# A nanobody against a DUF4116 protein

Our target is a DUF4116 domain-containing protein from Dialister micraerophilus, possibly just one domain of it. The site is a patch of helices and loops near the start of the chain.

The target sequence: MNELEREENQRIMPNYNEMTKEEALNAVNQYAGAYDQLPKYLKEDKDIALKTVEVDPWKIENMSEQLRNNKKIVMAAVSREGETYKFVGNELKNNQEVINQALQNDSDVKSLLTQEQKKKIPIKIEQQSRGRERILKEKED

The starting nanobody, numbered sequentially rather than by an antibody scheme: EVQLVESGGGLVQAGGSLRLSCVASGINAGLFFMAWYRQPPGNERDWVATIRLGGTNYADSVKGRFTVSRDNAKNTLYLQMNSLEPEDTATYYCWDFFRNIWGQGTLVTVSS

In silico complex, binder last:
Amino acid sequence: MNELEREENQRIMPNYNEMTKEEALNAVNQYAGAYDQLPKYLKEDKDIALKTVEVDPWKIENMSEQLRNNKKIVMAAVSREGETYKFVGNELKNNQEVINQALQNDSDVKSLLTQEQKKKIPIKIEQQSRGRERILKEKED
Amino acid sequence: EVQLVESGGGLVQAGGSLRLSCVASGINAGLFFMAWYRQPPGNERDWVATIRLGGTNYADSVKGRFTVSRDNAKNTLYLQMNSLEPEDTATYYCWDFFRNIWGQGTLVTVSS
């Protein structure tokens, strides 16, 4: 319990640190930016973090290192926005499932990989990426 | 982006009533966790009332005289102020907690 933080909140907004998980889930579901205003004990809640990323995958950047090394949260982020791979924690940065999922979402993630990581990209994903790139160029022309 | 605009302030005699409004505008401007604050002349901004999922809360100085409410269909937060006292003289602000945004304020002057 943070007594000084509680006393400040009572002057500015009493009972701030008594927010429930239900209120936090409701808030992030409607506005992912609400995550930034949550008290610390709720920011570390894995269910709240997962919901936040499902609404706005870019919010993973604002999460703790522990959460950025949580596979369920990381997979939710990169499957929705592959470029969020750049915020994945070090324990999962070389995880092949994470890399493959990010590439399936966004072939541009390849530019974020080391040469050793690029060598491990499955042929199936390479073929899918080339097809997707060709379709996008045809629509621009 | 969401913007908050207060209105309804003015000059009122002690014992009178006013209702302040705070209109939220913008995409997805729903009101989840809102508060009223006031800044008396020459003083710091003080908490007045909160409305959130769990209900409402009031500062002791206004309890029983002020009522916070909202109309979700209009994206509008209200502060009903009854039995006004000269000590209620202040600029009143609404605050959206999760968005961390403030309105511009509306001045309430209570004369004796």

Every structure and binding verdict here is computed, not measured.

Initially, the binder's CDR3 meets a largely hydrophobic surface including target Met13, Tyr16, Met19, Ala27 and Ala34. CDR1 touches both methionines and Gln30, while CDR2 reaches Asn15 and Glu23. We compare each variant with the baseline, the best design so far. Mutations are always in the binder.

## CDR1 and CDR2

The paired change p.Ala35Tyr and p.Gly54Thr seems to help predicted binding. Alanine only grazes target Met13, whereas tyrosine rests against it, and threonine adds a hydrogen bond to target Glu23. The pose shifts, and binder Arg52 trades its hold on target Asn15 for a salt bridge with Glu18. We cannot divide the credit, and both mutations enter the baseline.

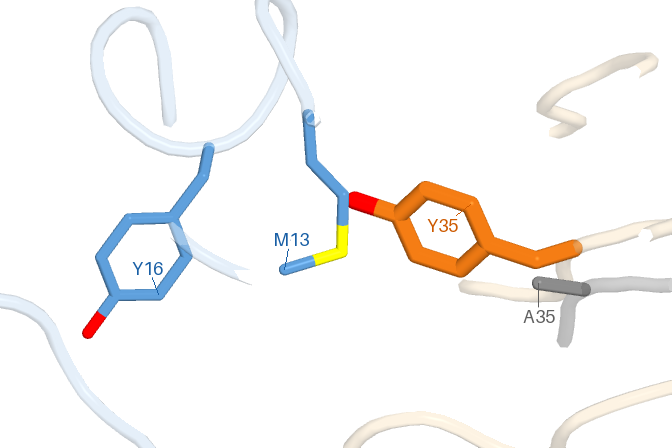
Here is p.Ala35Tyr near Met13 and Tyr16, with the old side chain gray, the new one orange and target residues blue. These views use one predicted model apiece and draw its polar contacts as dashes; the text follows the consensus of the predictions, so the two can differ.

## CDR3 and the hydrophobic surface

Predicted affinity following p.Phe97Arg turns out far lower. Phenylalanine lies against target Met13, Tyr16, Met19 and Gln37, while arginine yields no reliable pose. A charge is probably unwelcome among these mostly nonpolar neighbours.

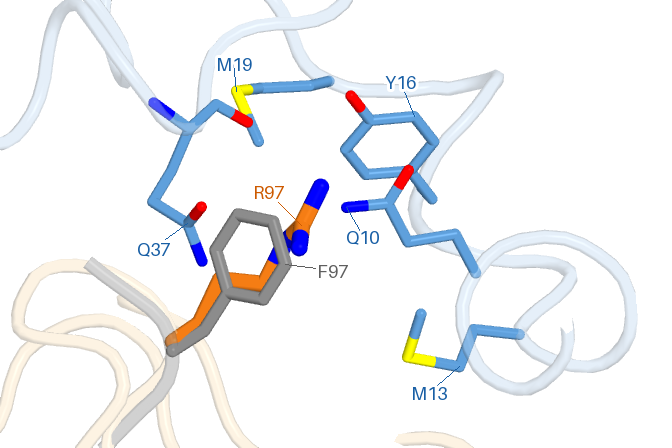
We see p.Phe97Arg laid onto the baseline pose, with target Met13, Tyr16, Met19 and Gln37.

Computed scoring of p.Phe97Gly places it far below the baseline. Glycine merely brushes target Met13, and binder Asn57 loses its hydrogen bond to target Asn15. Removing the side chain presumably leaves a gap.

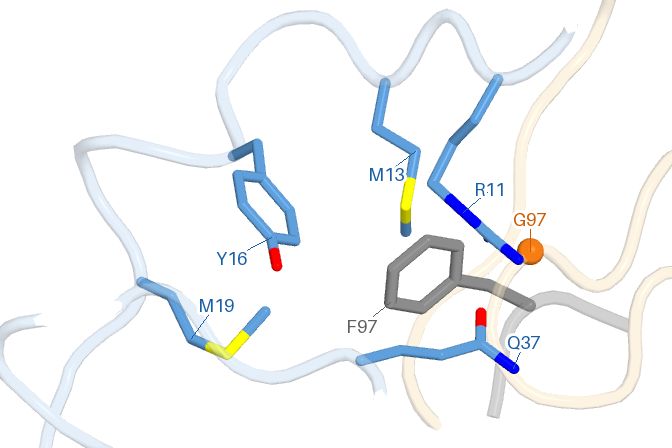
This is p.Phe97Gly near target Met13, Tyr16, Met19 and Gln37.

Combining p.Phe98Val with p.Asn100Tyr seems to hurt modelled binding. Phe98 spans target Met19, Ala27, Ala34 and Leu38, but valine reaches only Ala27. Tyr100 settles against target Gln37, while binder Phe97 loses its backbone hydrogen bond there. The lost packing may outweigh the new contact.

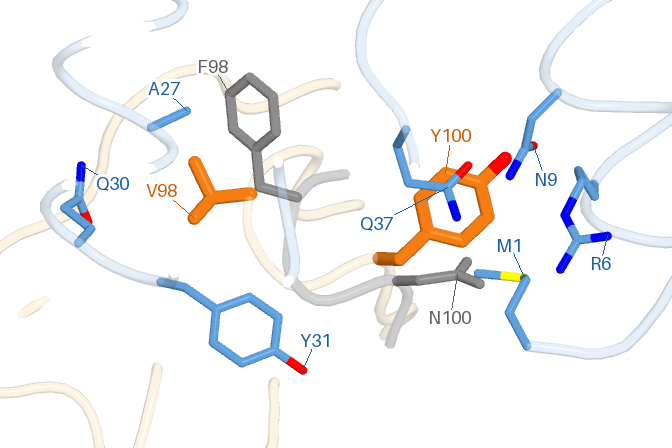
Target Ala27, Tyr31 and Gln37 appear with p.Phe98Val and p.Asn100Tyr.

With p.Phe98Leu and p.Asn100Gly, expected affinity turns out much lower. No trustworthy pose remains. Leucine may fit the phenylalanine's place poorly, or glycine may loosen the loop.

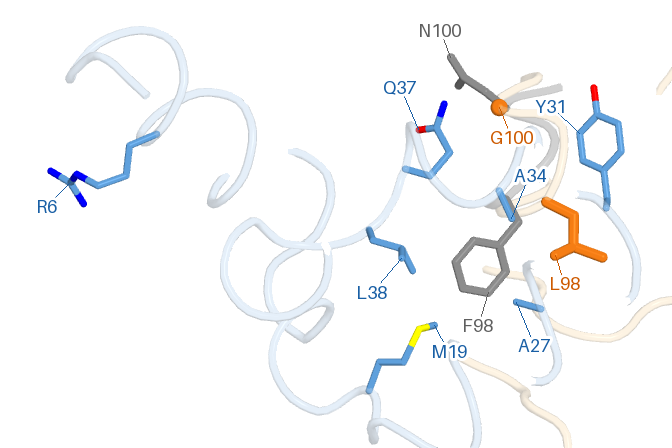
Here are p.Phe98Leu and p.Asn100Gly with target Met19, Ala27, Ala34 and Gln37.

## The acidic edge at CDR2

The prediction for p.Thr54Tyr places it level with the baseline. Threonine touches and hydrogen-bonds to target Glu23, and the longer tyrosine does the same with Glu22. One hydroxyl-to-glutamate contact apparently substitutes for another, and we keep threonine.

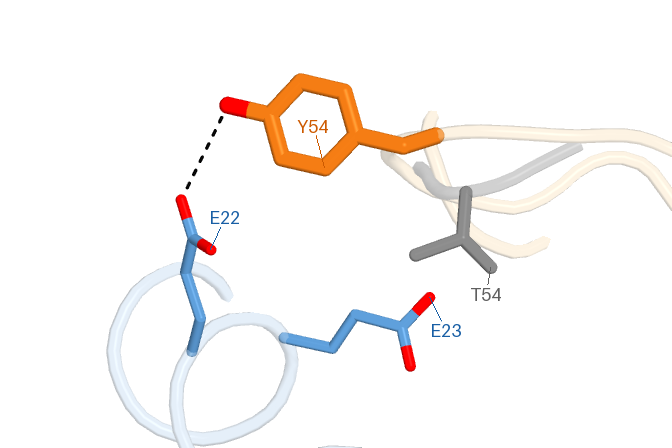
We see p.Thr54Tyr beside target Glu22 and Glu23.

## CDR3 and the CDR1 residues alongside it

The p.Phe98Ile change seems to hurt predicted binding badly, leaving no dependable pose. Isoleucine is hydrophobic, but its branched shape probably cannot replace a flat ring reaching from target Met19 to Leu38.

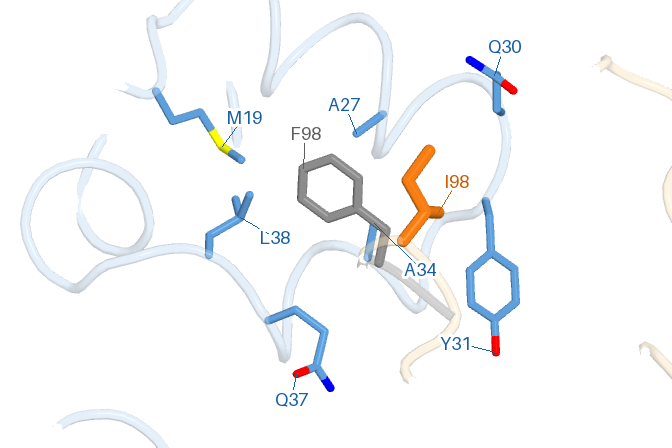
This is p.Phe98Ile among target Met19, Ala27, Ala34 and Leu38.

Modelled affinity following p.Phe32Asn and p.Phe98Ala turns out lower. Binder position 32 swaps packing against target Gln30 for a hydrogen bond to Asn26. Ala98 only skims the surface around target Ala27 and Ala34, while binder Phe97 picks up target Leu38. The contacts don't explain why this variant holds a pose when the isoleucine variant cannot.

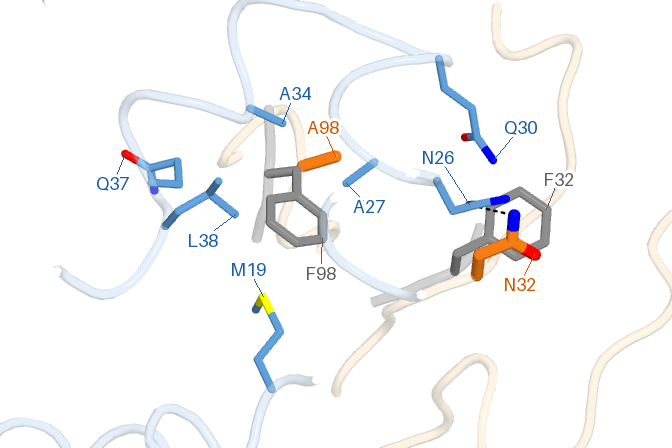
Target Asn26, Ala27, Gln30 and Ala34 accompany p.Phe32Asn and p.Phe98Ala.

Computed scoring puts p.Phe97Arg with p.Arg99Tyr far below the baseline. Arg99 normally leans on target Tyr31, but now there is no credible pose. Arginine at 97 does this alone, so we learn little about position 99.

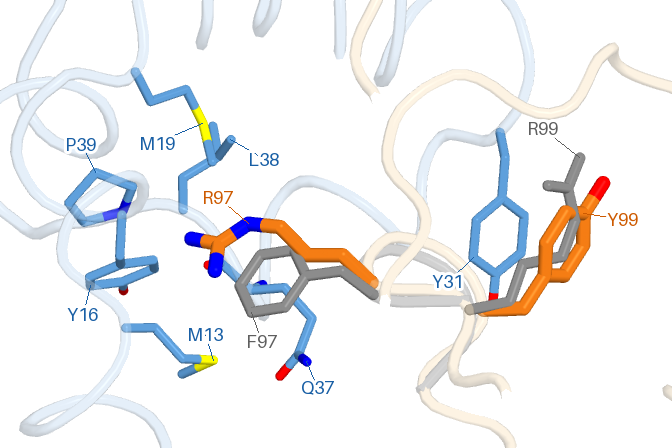
Here p.Phe97Arg and p.Arg99Tyr are laid onto the baseline pose, near target Tyr16, Met19 and Tyr31.

Together, p.Tyr35Thr and p.Phe98Asn seem to do great harm to predicted binding. The variant finds no convincing pose. It replaces two rings, one on target Met13 and one near Ala27, with small polar groups, and either loss could matter.

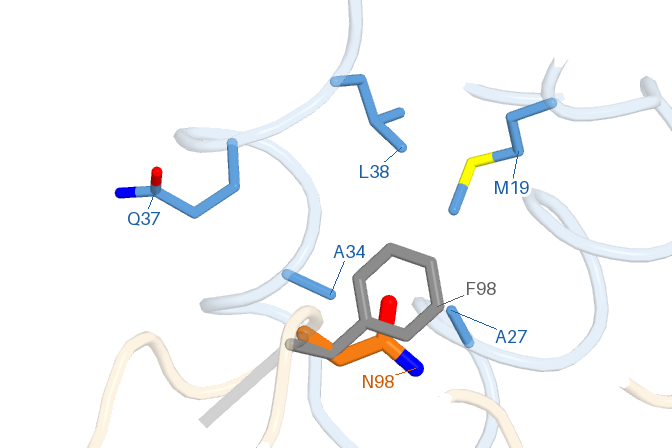
We see p.Phe98Asn with target Met19, Ala27, Ala34 and Leu38.

After p.Phe98Gln and p.Asn100Glu, expected affinity turns out far lower, again without a reliable pose. Asn100 hardly meets target Gln37, so the likelier cause is a polar amide on the hydrophobic surface, though the added charge may contribute.

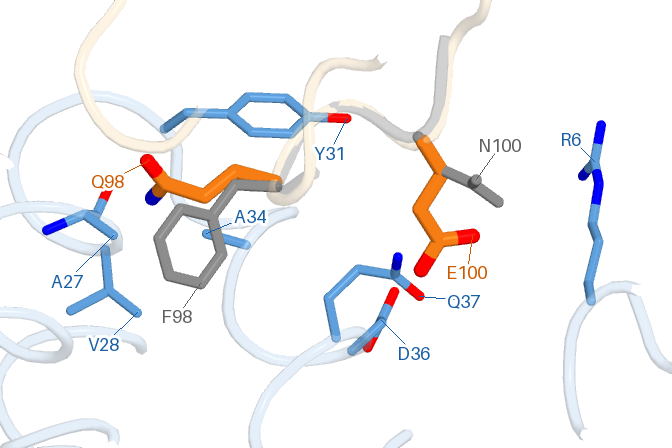
Laid onto the baseline pose, p.Phe98Gln and p.Asn100Glu appear with target Ala27, Ala34 and Gln37.

The model ranks p.Tyr35Phe with p.Leu53Gly below the baseline. Phenylalanine still covers target Met13, but glycine gives up leucine's contacts with Glu22 and Glu23. The binder also loses the Thr50 hydrogen bond to target Asn15 and the Arg52 salt bridge to Glu18. That suggests a weakened CDR2, although the missing hydroxyl at 35 could also count.

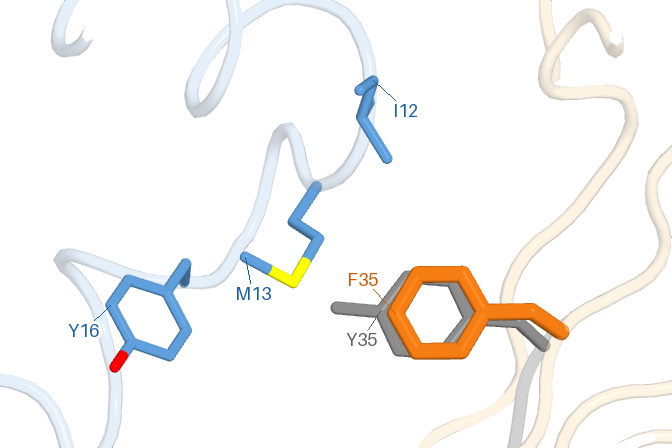
This is p.Tyr35Phe near target Ile12, Met13 and Tyr16.

The p.Phe98Tyr and p.Asn100Ser pair seems to hurt modelled binding. Tyrosine keeps most of the ring's contacts, exchanging target Leu38 for Tyr31, and serine, like asparagine, just grazes Gln37. Further off, CDR2 loses its salt bridge to target Glu18 and a hydrogen bond to Glu23. Perhaps the added hydroxyl nudges the whole binder.

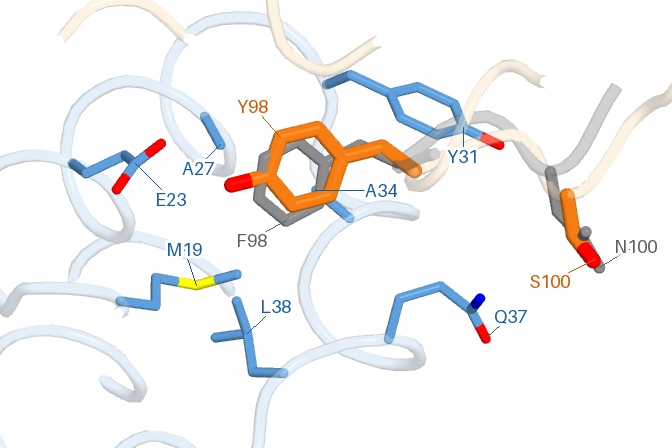
Target Met19, Ala27, Tyr31 and Gln37 are drawn with p.Phe98Tyr and p.Asn100Ser.

Predicted affinity following p.Phe97Leu turns out higher. Of phenylalanine's four partners, leucine keeps only target Tyr16, while binder Phe32 gains target Ala27. The shorter contact list doesn't explain the gain, but a smaller hydrophobic group may let its neighbours settle better. Leu97 joins the baseline.

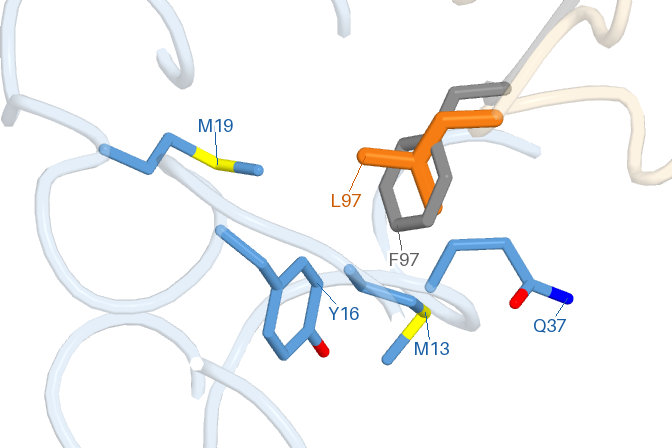
Here is p.Phe97Leu with target Met13, Tyr16, Met19 and Gln37.

Computed scoring of p.Phe98Val places it far below this new baseline. The ring's contacts give way to no dependable pose at all. Valine does hold a pose alongside Phe97 and Tyr100, so the size of the penalty appears to depend on its neighbours.

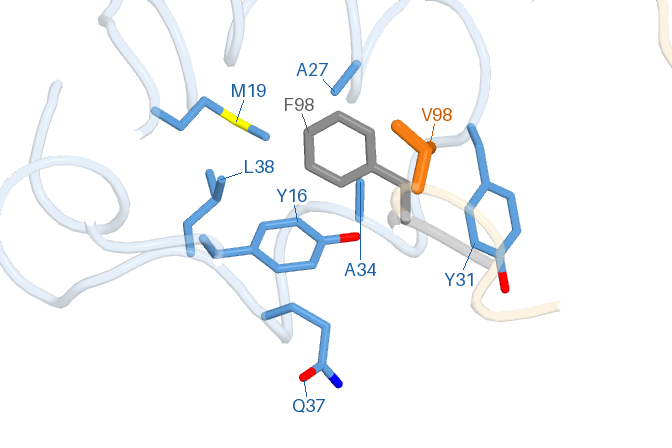
We see p.Phe98Val among target Met19, Ala27, Ala34 and Leu38.

## Around target Met13 and Gln37

The p.Tyr35Arg change seems to hurt predicted binding severely. In this baseline, tyrosine lies against target Met13 and Pro14 and hydrogen-bonds to the Pro14 backbone. Arginine keeps that bond and Met13, but loses the proline packing. Binder Thr50 also releases target Asn15, and a new framework salt bridge to target Arg11 does not compensate. A neutral ring probably suits this spot better than a flexible, charged chain.

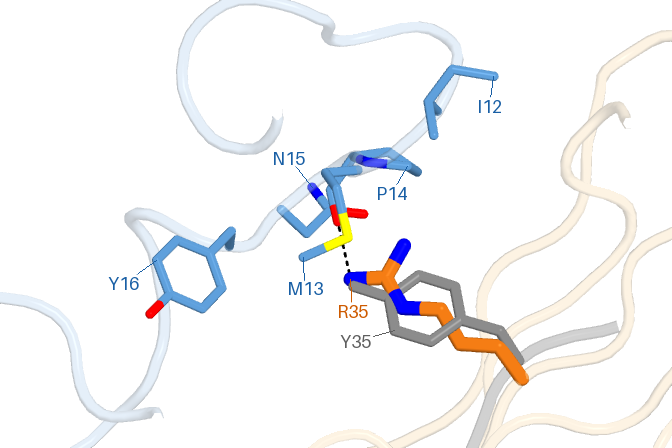
This is p.Tyr35Arg beside target Met13, Pro14 and Asn15.

Expected affinity following p.Asn100Val turns out essentially unchanged. Valine rests on target Gln37, which asparagine only brushes, and binder Phe98 gains target Tyr31. These extra contacts apparently add little, so asparagine stays.

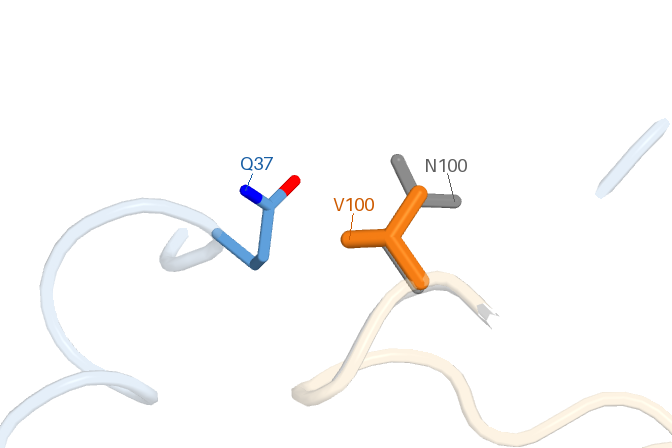
Here p.Asn100Val is drawn with target Gln37.

## The whole interface

The best design carries p.Ala35Tyr, p.Gly54Thr and p.Phe97Leu. It ranks far above the start, with a confidently predicted interface.

Its sequence: EVQLVESGGGLVQAGGSLRLSCVASGINAGLFFMYWYRQPPGNERDWVATIRLTGTNYADSVKGRFTVSRDNAKNTLYLQMNSLEPEDTATYYCWDLFRNIWGQGTLVTVSS

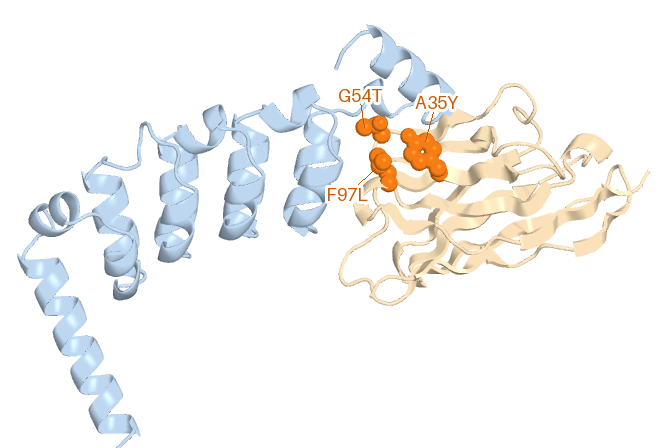
The final complex shows the target in pale blue, the binder in pale orange and the changed side chains as orange spheres.

So what does this target want? The predictions favor phenylalanine at binder position 98, spanning target Met19, Ala27, Ala34 and Leu38. Every variant replacing it fares worse, although only isoleucine and valine are tested alone. Next door at 97, they favor a hydrophobic side chain against target Tyr16, with leucine ahead of phenylalanine. At 35, they favor tyrosine, which covers target Met13 and Pro14 and bonds to the backbone.

On the polar side, the favored design has binder Thr50 and Asn57 bonding to target Asn15, Arg52 bridging Glu18 and Glu23, and Leu53 lying along the helix. At 54, threonine or tyrosine can each reach a target glutamate, and position 100 accepts asparagine or valine about equally.

The predictions argue against arginine at 35 or 97, glycine at 97, and giving up the ring at 98. They also give us no reason to add contacts for their own sake, since side-chain fit seems to matter more than the number of partners.